# Editing a minibinder against a DsrE family protein

The surface covered by this binder is a patch of loops and a neighbouring strand on a DsrE family protein from Pseudonocardia. Acidic side chains, prolines and exposed backbone make up much of it. The binder, a 71-residue miniprotein, lays two helices across the patch.

Target sequence: MSSDRPVRVVVQHDTIDRDAVRAVTNLLRALPGARVRLVLHGPAVLTSRADLTELDDLPPEAEVVACRTALRDRGIDPADLRPDVGTVPSGVAEVVQLQHDGWSYLRV

Starting binder: SKPLTKEYREEVMQTVANIVNEYKDKLGLYKKKYIKVKKLAIKAAKELVKIKSYDEFKKVFEDFLEKVKAL

Co-folded model of the target and the binder:
């Protein structure tokens, strides 16, 4: 039986490193056509700044969002974000909502 | 020269992000263009966040717009 829709994965990441990029790259190599949404919260929202390089190698088909609460807590101005990073009011709510909508969950 | 206001910076950075989102929404027909626009936008944003001069800031933004139009 073939699936009626692509695999959809929400990836939660809260550290300042390149591990999420490596994990998403490996995931899309193993599951071509999967929809991937990377949710950055906690300290990891720092990597959403345009002047940093941790996200530079993220596969272009992956979506990335940063938690607005975490951005605010760290004094990160929205005007300083990478233009490919969206925001959500709450990273934990985004992860819960996507799982409710049938997305698979991965913590990296 | 003109001062680089917070309001103009915010407007420009939002415009750059909006352009990326417009091409993202057209992904089925224009996936290659989306990838190119995204790369151009990230490169421009990395420069724009460091620039303090209105004239230099405007130049980088206008060069970005010109490159997107040429795709």
């Amino acid at each position: 039986m073939s699936s009626d829709r692509p695999v959809r994965v929400v990836v939660q990441h809260d550290t300042i490193d390149r591990d999420a990029v490596r994990a998403v790259t490996n995931l899309l190599r193993a599951l071509p056509g999967a929809r991937v949404r990377l949710v950055l919260h906690g300290p990891a929202v720092l990597t959403s700044r345009a002047d940093l390089t941790e996200l530079d190698d993220l596969p272009p088909e992956a979506e990335v969002v940063a938690c607005r609460t975490a951005l605010r807590d760290r004094g990160i101005d929205p005007a300083d974000l990478r233009p490919d990073v969206g925001t959500v009011p709450s990273g934990v709510a985004e992860v819960v909502q996507l799982q409710h909508d049938g997305w698979s969950y991965l913590r990296v | 020269s003109k001062p680089l206001t917070k309001e103009y910076r915010e407007e420009v950075m939002q415009t750059v992000a909006n352009i990326v989102n417009e091409y993202k929404d057209k992904l089925g027909l224009y996936k290659k263009k989306y990838i190119k626009v995204k790369k151009l936008a990230i490169k421009a944003a990395k420069e724009l966040v460091k620039i303090k001069s209105y004239d230099e800031f405007k130049k980088v933004f206008e060069d970005f717009l010109e490159k997107v139009k040429a795709l």

Every structure and outcome here is a computer prediction, not an experimental measurement. Each trial modifies the current lead, the best design so far, and its edits carry forward only if the variant replaces that lead.

## Trial 1

Four binder residues change: Lys24 to Met, Tyr34 to Phe, Ile35 to Leu and Ala45 to Asn. On the target, Lys24 forms a salt bridge with Glu63, Tyr34 grazes Pro60, Ile35 rests against Pro60, and Ala45 meets Pro83.

Compared with the current lead, the variant is predicted to bind far worse. It has no reliable bound arrangement. Losing the salt bridge or crowding target Pro83 could contribute, but the four effects cannot be separated.

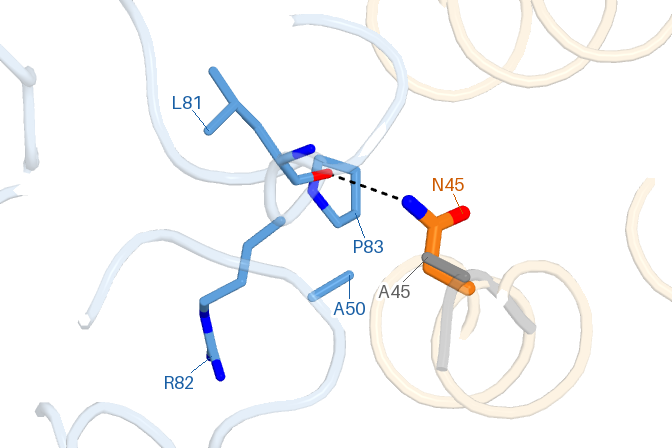
Ala45 to Asn near target Ala50, Leu81, Arg82 and Pro83, with the old side chain gray, the new one orange and target residues blue. In every panel, a dashed line is a polar contact in that particular model; the text follows the consensus of the predictions, so the two can differ.

## Trial 2

The edit is Lys38 to Ile, in the binder's second helix. The lysine lies against target Pro60 and Asp84, hydrogen-bonding to the backbone of the first and forming a salt bridge with the second.

Following this edit, predicted binding is greatly reduced, and the binder cannot be placed with confidence. Isoleucine is shorter and has no polar tip, so it probably cannot satisfy either partner.

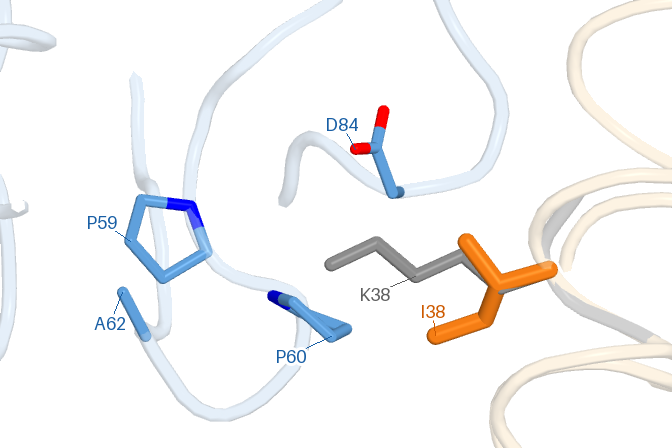
Lys38 to Ile, overlaid on the earlier design's pose, near target Pro60 and Asp84.

## Trial 3

The edit is Tyr34 to Leu. This second-helix tyrosine only brushes target Pro60.

The prediction flags the variant as probably looser than the current lead. Leu34 makes no persistent contact with the target. So faint a lost contact hardly explains the result, though the ring may also help support the binder's own structure.

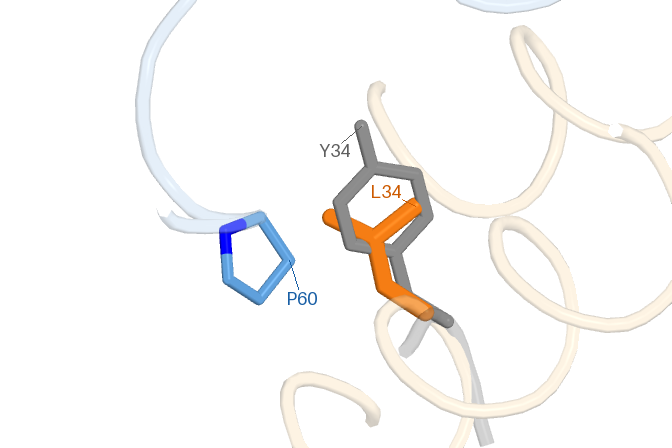
Tyr34 to Leu beside target Pro60.

## Trial 4

The edits are Met13 to Phe, Ala17 to Leu and Val20 to Ile in the first helix, and Ala41 to Lys in the second. Met13 covers target Ala79, both alanines sit against target Pro83, and Val20 skims that proline.

Modelled binding under these edits is severely impaired, with no dependable pose. All four side chains grow, three of them around target Pro83, so crowding is plausible, although no single edit can be blamed.

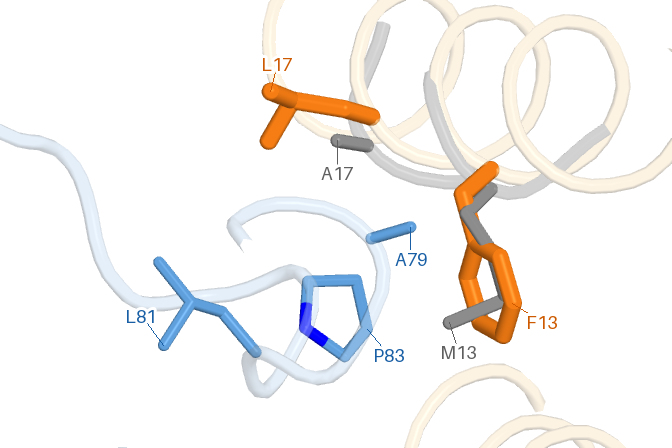
Met13 to Phe and Ala17 to Leu, overlaid on the earlier design's pose, near target Ala79, Leu81 and Pro83.

## Trial 5

The edit is Lys38 to Glu, replacing the amine that links the target's Pro60 backbone and Asp84.

The resulting design is expected to be a much looser binder than the current lead. Its placement is uncertain. Glutamate would be repelled by target Asp84 and has no hydrogen to offer a backbone carbonyl, which likely accounts for the loss.

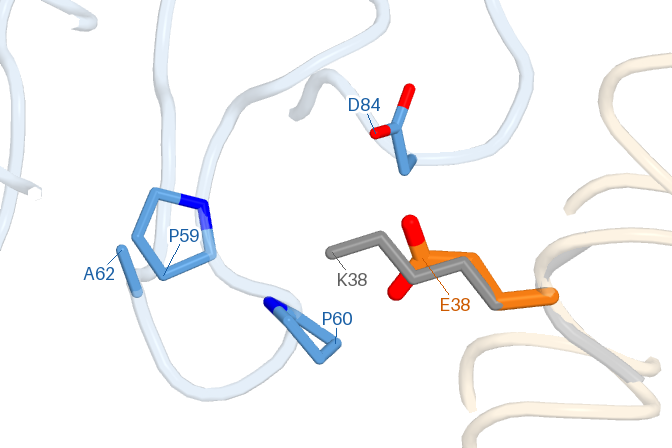
Lys38 to Glu, overlaid on the earlier design's pose, near target Pro60 and Asp84.

## Trial 6

The edit is Met13 to Arg, where the first helix rests on target Ala79.

Versus the current lead, the variant is computed to bind worse. Arg13 touches target Ala79 and Leu81 and hydrogen-bonds to the backbone of target Arg82 and Val85, while binder Arg9 gains a salt bridge with target Asp77. These additions do not explain the decline. Partly burying a charge may cost more than the new bonds repay.

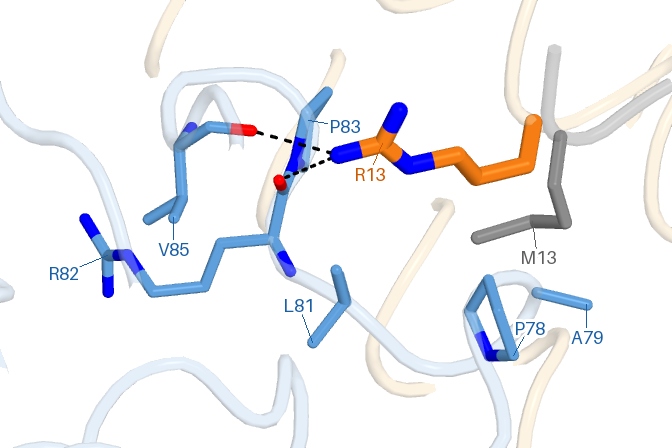
Met13 to Arg near target Ala79, Leu81, Arg82 and Val85.

## Trial 7

The edits are Val20 to Ala and Lys38 to Gln. Val20 lightly touches target Pro83, and Lys38 spans target Pro60 and Asp84.

The variant's predicted binding is judged worse than the current lead's. Ala20 still skims target Pro83. Gln38 lies against target Asp84 but loses the salt bridge and the Pro60 contacts, and binder Asn21 gains a hydrogen bond to the target's Pro83 backbone. The shorter, neutral glutamine is the likelier cause, though it is not tested alone.

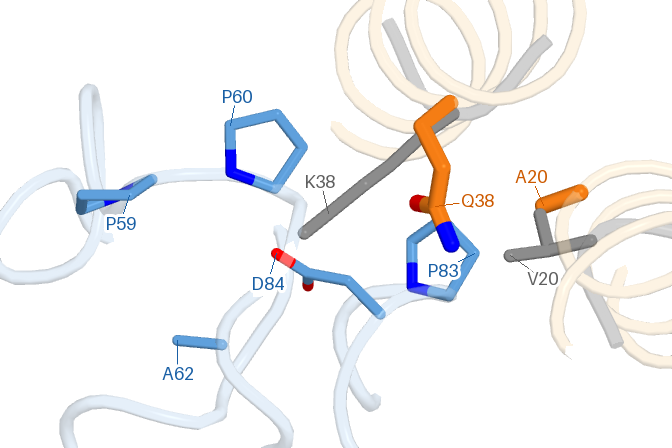
Lys38 to Gln and Val20 to Ala near target Pro60, Pro83 and Asp84.

## Trial 8

The edit is Lys46 to Thr, further along the second helix. The lysine hydrogen-bonds to the backbone of target Ala50 and Leu52 and pairs with target Asp56, despite the nearby positive charge of target Arg82.

With this edit, predicted binding is reduced. Thr46 keeps only the bond to target Ala50. Reach and positive charge appear to be worth more here than relief from repulsion.

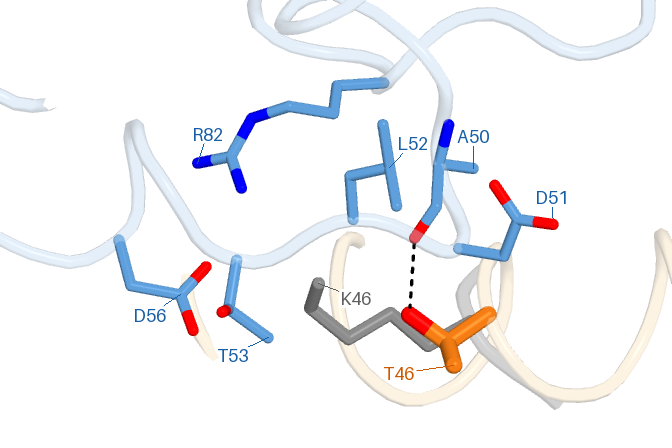
Lys46 to Thr near target Ala50, Leu52, Asp56 and Arg82.

## Trial 9

The edits are Arg9 to Ile, Val16 to Trp, Ala17 to Tyr and Lys46 to Glu. On the target, Arg9 grazes Asp80, Val16 and Ala17 abut Pro83, and Lys46 engages Ala50, Leu52 and Asp56.

The variant is flagged as probably far looser than the current lead, and no trustworthy complex emerges. Two large rings may not fit beside target Pro83, and Glu46 would face the like charge of target Asp56. Either could matter.

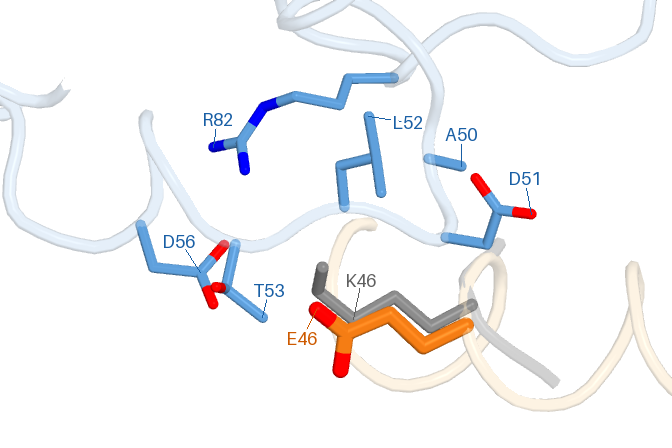
Lys46 to Glu, overlaid on the earlier design's pose, near target Ala50, Leu52 and Asp56.

## Trial 10

The edit is Val49 to Lys. This second-helix valine sits against target Ala50.

Predicted binding under this edit is strongly impaired. Lys49 leaves target Ala50, touches target Asp51 and forms a salt bridge with target Asp80, but it also approaches the target's positive Arg49. That repulsion and the lost nonpolar contact probably outweigh the new ion pair.

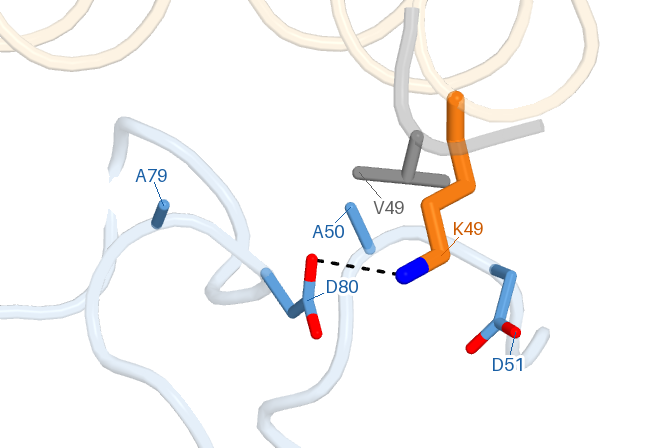
Val49 to Lys near target Ala50, Asp51 and Asp80.

## Trial 11

The edit is Val20 to Asn, at the fringe of target Pro83.

The resulting design is expected to bind about as tightly as the current lead, which stays in place. Asn20 brushes target Pro83 and Asp84. Elsewhere the binder gains contacts with target Pro60, Glu61 and Ala62, while its Lys46 loses the hydrogen bonds to the target backbone. These shifts may cancel, and position 20 seems to tolerate a polar residue.

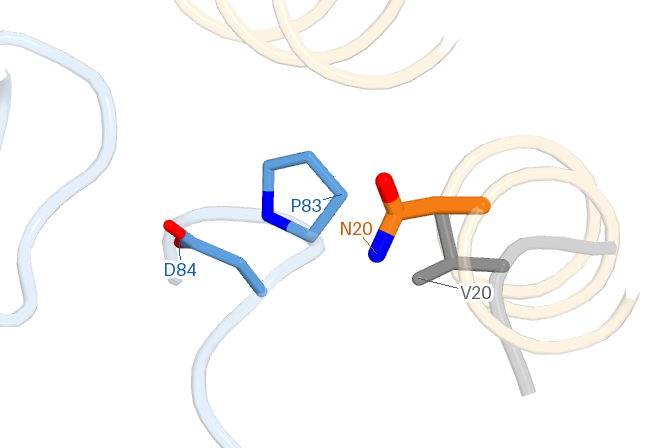
Val20 to Asn beside target Pro83 and Asp84.

## Trial 12

The edit is Lys38 to Tyr, again at the link between target Pro60 and Asp84.

Versus the current lead, the variant is modelled to bind about equally well, and the lysine is retained. Tyr38 lies against both residues and hydrogen-bonds to target Arg82 and Asp84. Binder Tyr34 gains a bond to the target's Pro60 backbone, while binder Ala41 leaves target Pro83. A long side chain with a hydrogen-bonding tip can apparently stand in for the charge.

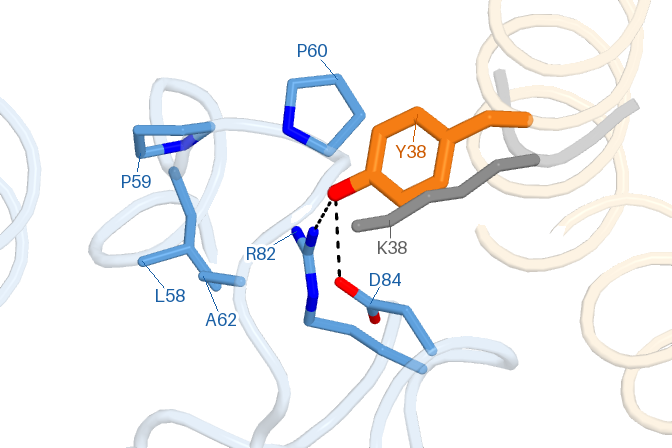
Lys38 to Tyr near target Pro60, Arg82 and Asp84.

## Trial 13

The edit is Lys46 to Arg. The lysine bonds to the backbone of target Ala50 and Leu52 and to the side chain of target Asp56.

The variant's computed binding is judged better, and it becomes the current lead. Arg46 has the same partners and remains near target Arg82, so the contacts alone do not explain the gain. Its broad guanidinium group may serve several acceptors at once with better geometry.

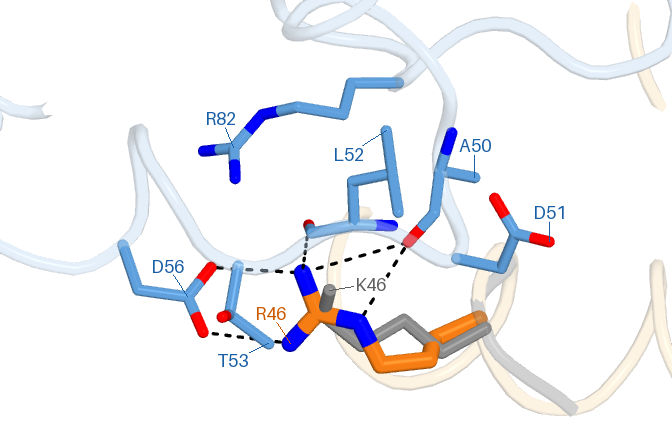
Lys46 to Arg near target Ala50, Leu52, Asp56 and Arg82.

## Trial 14

The edit is Lys38 to Phe. In the current lead, the lysine touches target Pro60 and Asp84 and hydrogen-bonds to the Pro60 backbone.

After this edit, predicted binding is sharply reduced, with no convincing pose. Phenylalanine is tyrosine without the hydroxyl. Although the two are tried on slightly different leads, the contrast suggests that a ring here needs a polar tip to satisfy target Asp84.

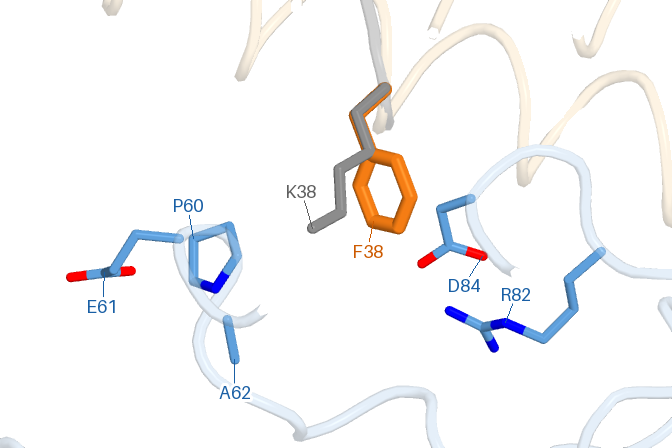
Lys38 to Phe, overlaid on the earlier design's pose, near target Pro60, Arg82 and Asp84.

## Trial 15

The edits are Tyr30 to Lys, in the loop between the helices, and Lys38 to Arg. Tyr30 touches target Gly33 and Glu61 and hydrogen-bonds to the backbone of target Ala34. Lys38 spans target Pro60 and Asp84.

The prediction marks the pair as probably tighter than the current lead, and both edits carry forward. Lys30 has no lasting target contact. Arg38 forms a salt bridge with target Asp84, despite nearby target Arg82, and binder Lys24 gains contacts with target Ala62 and Glu63. The arginine suits the site's apparent preference for long hydrogen-bond donors, but the credit cannot be divided.

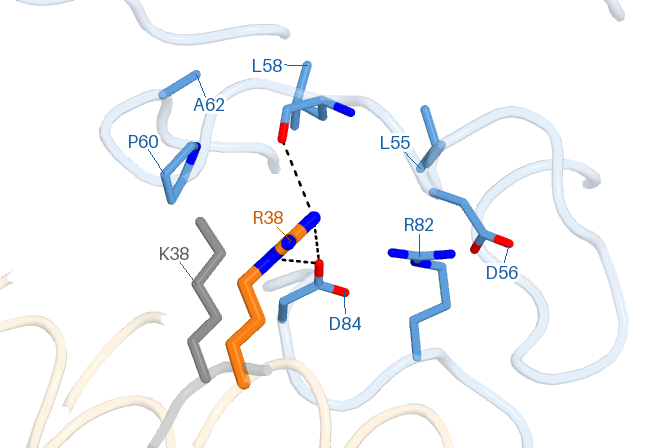
Lys38 to Arg near target Pro60, Arg82 and Asp84.

## Trial 16

The edits are Lys24 to Arg, Leu29 to Pro, Ala41 to Gly and Val49 to Ile. On the target, Lys24 bonds to the Ala62 backbone and touches Glu63, Ala41 meets Pro83, and Val49 rests on Ala50 and Asp80. Leu29, in the binder's loop, has no stable partner.

Modelled binding under these edits is improved, and all four enter the current lead. Arg24 hydrogen-bonds to the backbone of target Pro60 and Glu61, and Pro29 settles against that glutamate. Gly41 only skims target Pro83, while Ile49 extends its contact to target Asp51. Binder Arg38 also gains contact with target Pro60, though a few peripheral contacts disappear. A stiffer loop and fuller packing may help, but no edit is isolated.

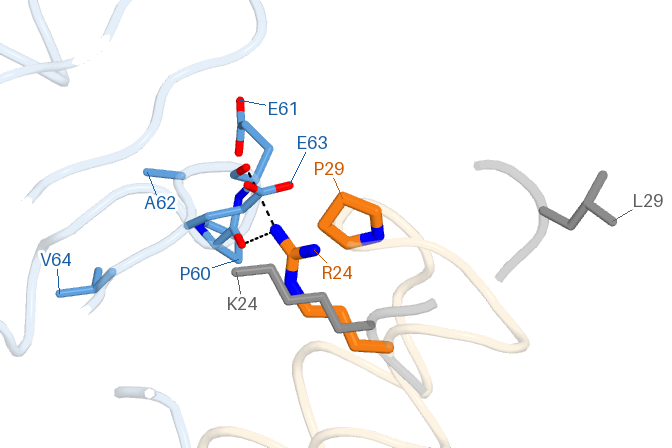
Lys24 to Arg and Leu29 to Pro near target Pro60, Glu61, Ala62 and Glu63.

## Trial 17

The edit is Asn21 to Ser. This first-helix asparagine makes only glancing contact with target Pro83.

The resulting design is expected to bind about as tightly as the current lead, so Asn21 stays. Ser21 has no consistent target contact, suggesting that this position contributes little.

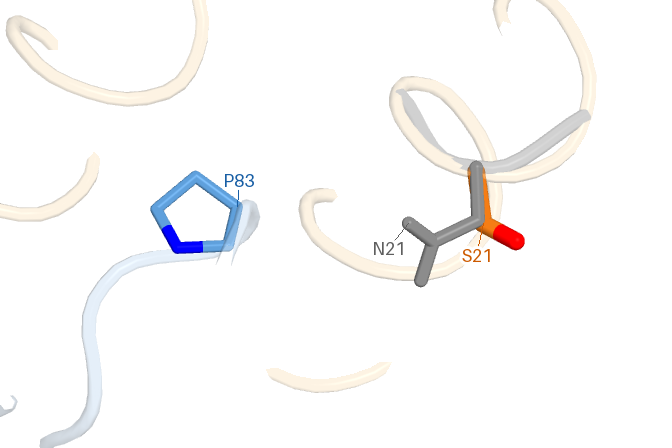
Asn21 to Ser beside target Pro83.

## What the target asks of a binder

The best design comes from trial 16. It carries Arg24, Pro29, Lys30, Arg38, Gly41, Arg46 and Ile49, has a confidently modelled interface, and is predicted to bind far better than the starting design.

Final binder: SKPLTKEYREEVMQTVANIVNEYRDKLGPKKKKYIKVRKLGIKAARELIKIKSYDEFKKVFEDFLEKVKAL

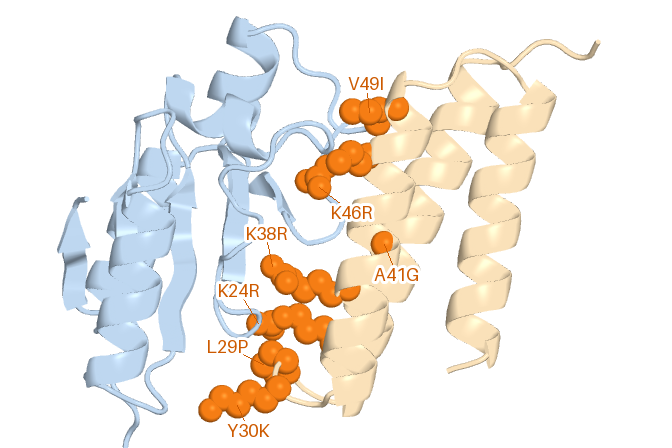
The final complex, with the target pale blue, the binder pale orange and side chains that differ from the start as orange spheres.

The predictions favor long hydrogen-bond donors at two binder positions. At 46, arginine does best, reaching target Asp56 and the backbone of Ala50 and Leu52. At 38, the final arginine engages target Asp84, Pro60 and the Leu58 backbone, while lysine and tyrosine also serve. Arg24 adds bonds to the target's Pro60 and Glu61 backbone.

Between these polar sites, the predictions favor a close nonpolar fit. Binder Val16, Ala17, Val20, Ile42 and Ala45 surround target Pro83. Binder Met13 covers target Ala79, Ile35 meets target Pro60, and Ile49 rests on target Ala50.

They disfavor acidic or purely nonpolar residues at binder position 38, a short residue at 46, leucine at 34 and positive charge at 13 or 49. Added bulk around target Pro83 also looks unfavorable, although that evidence comes only from combined edits.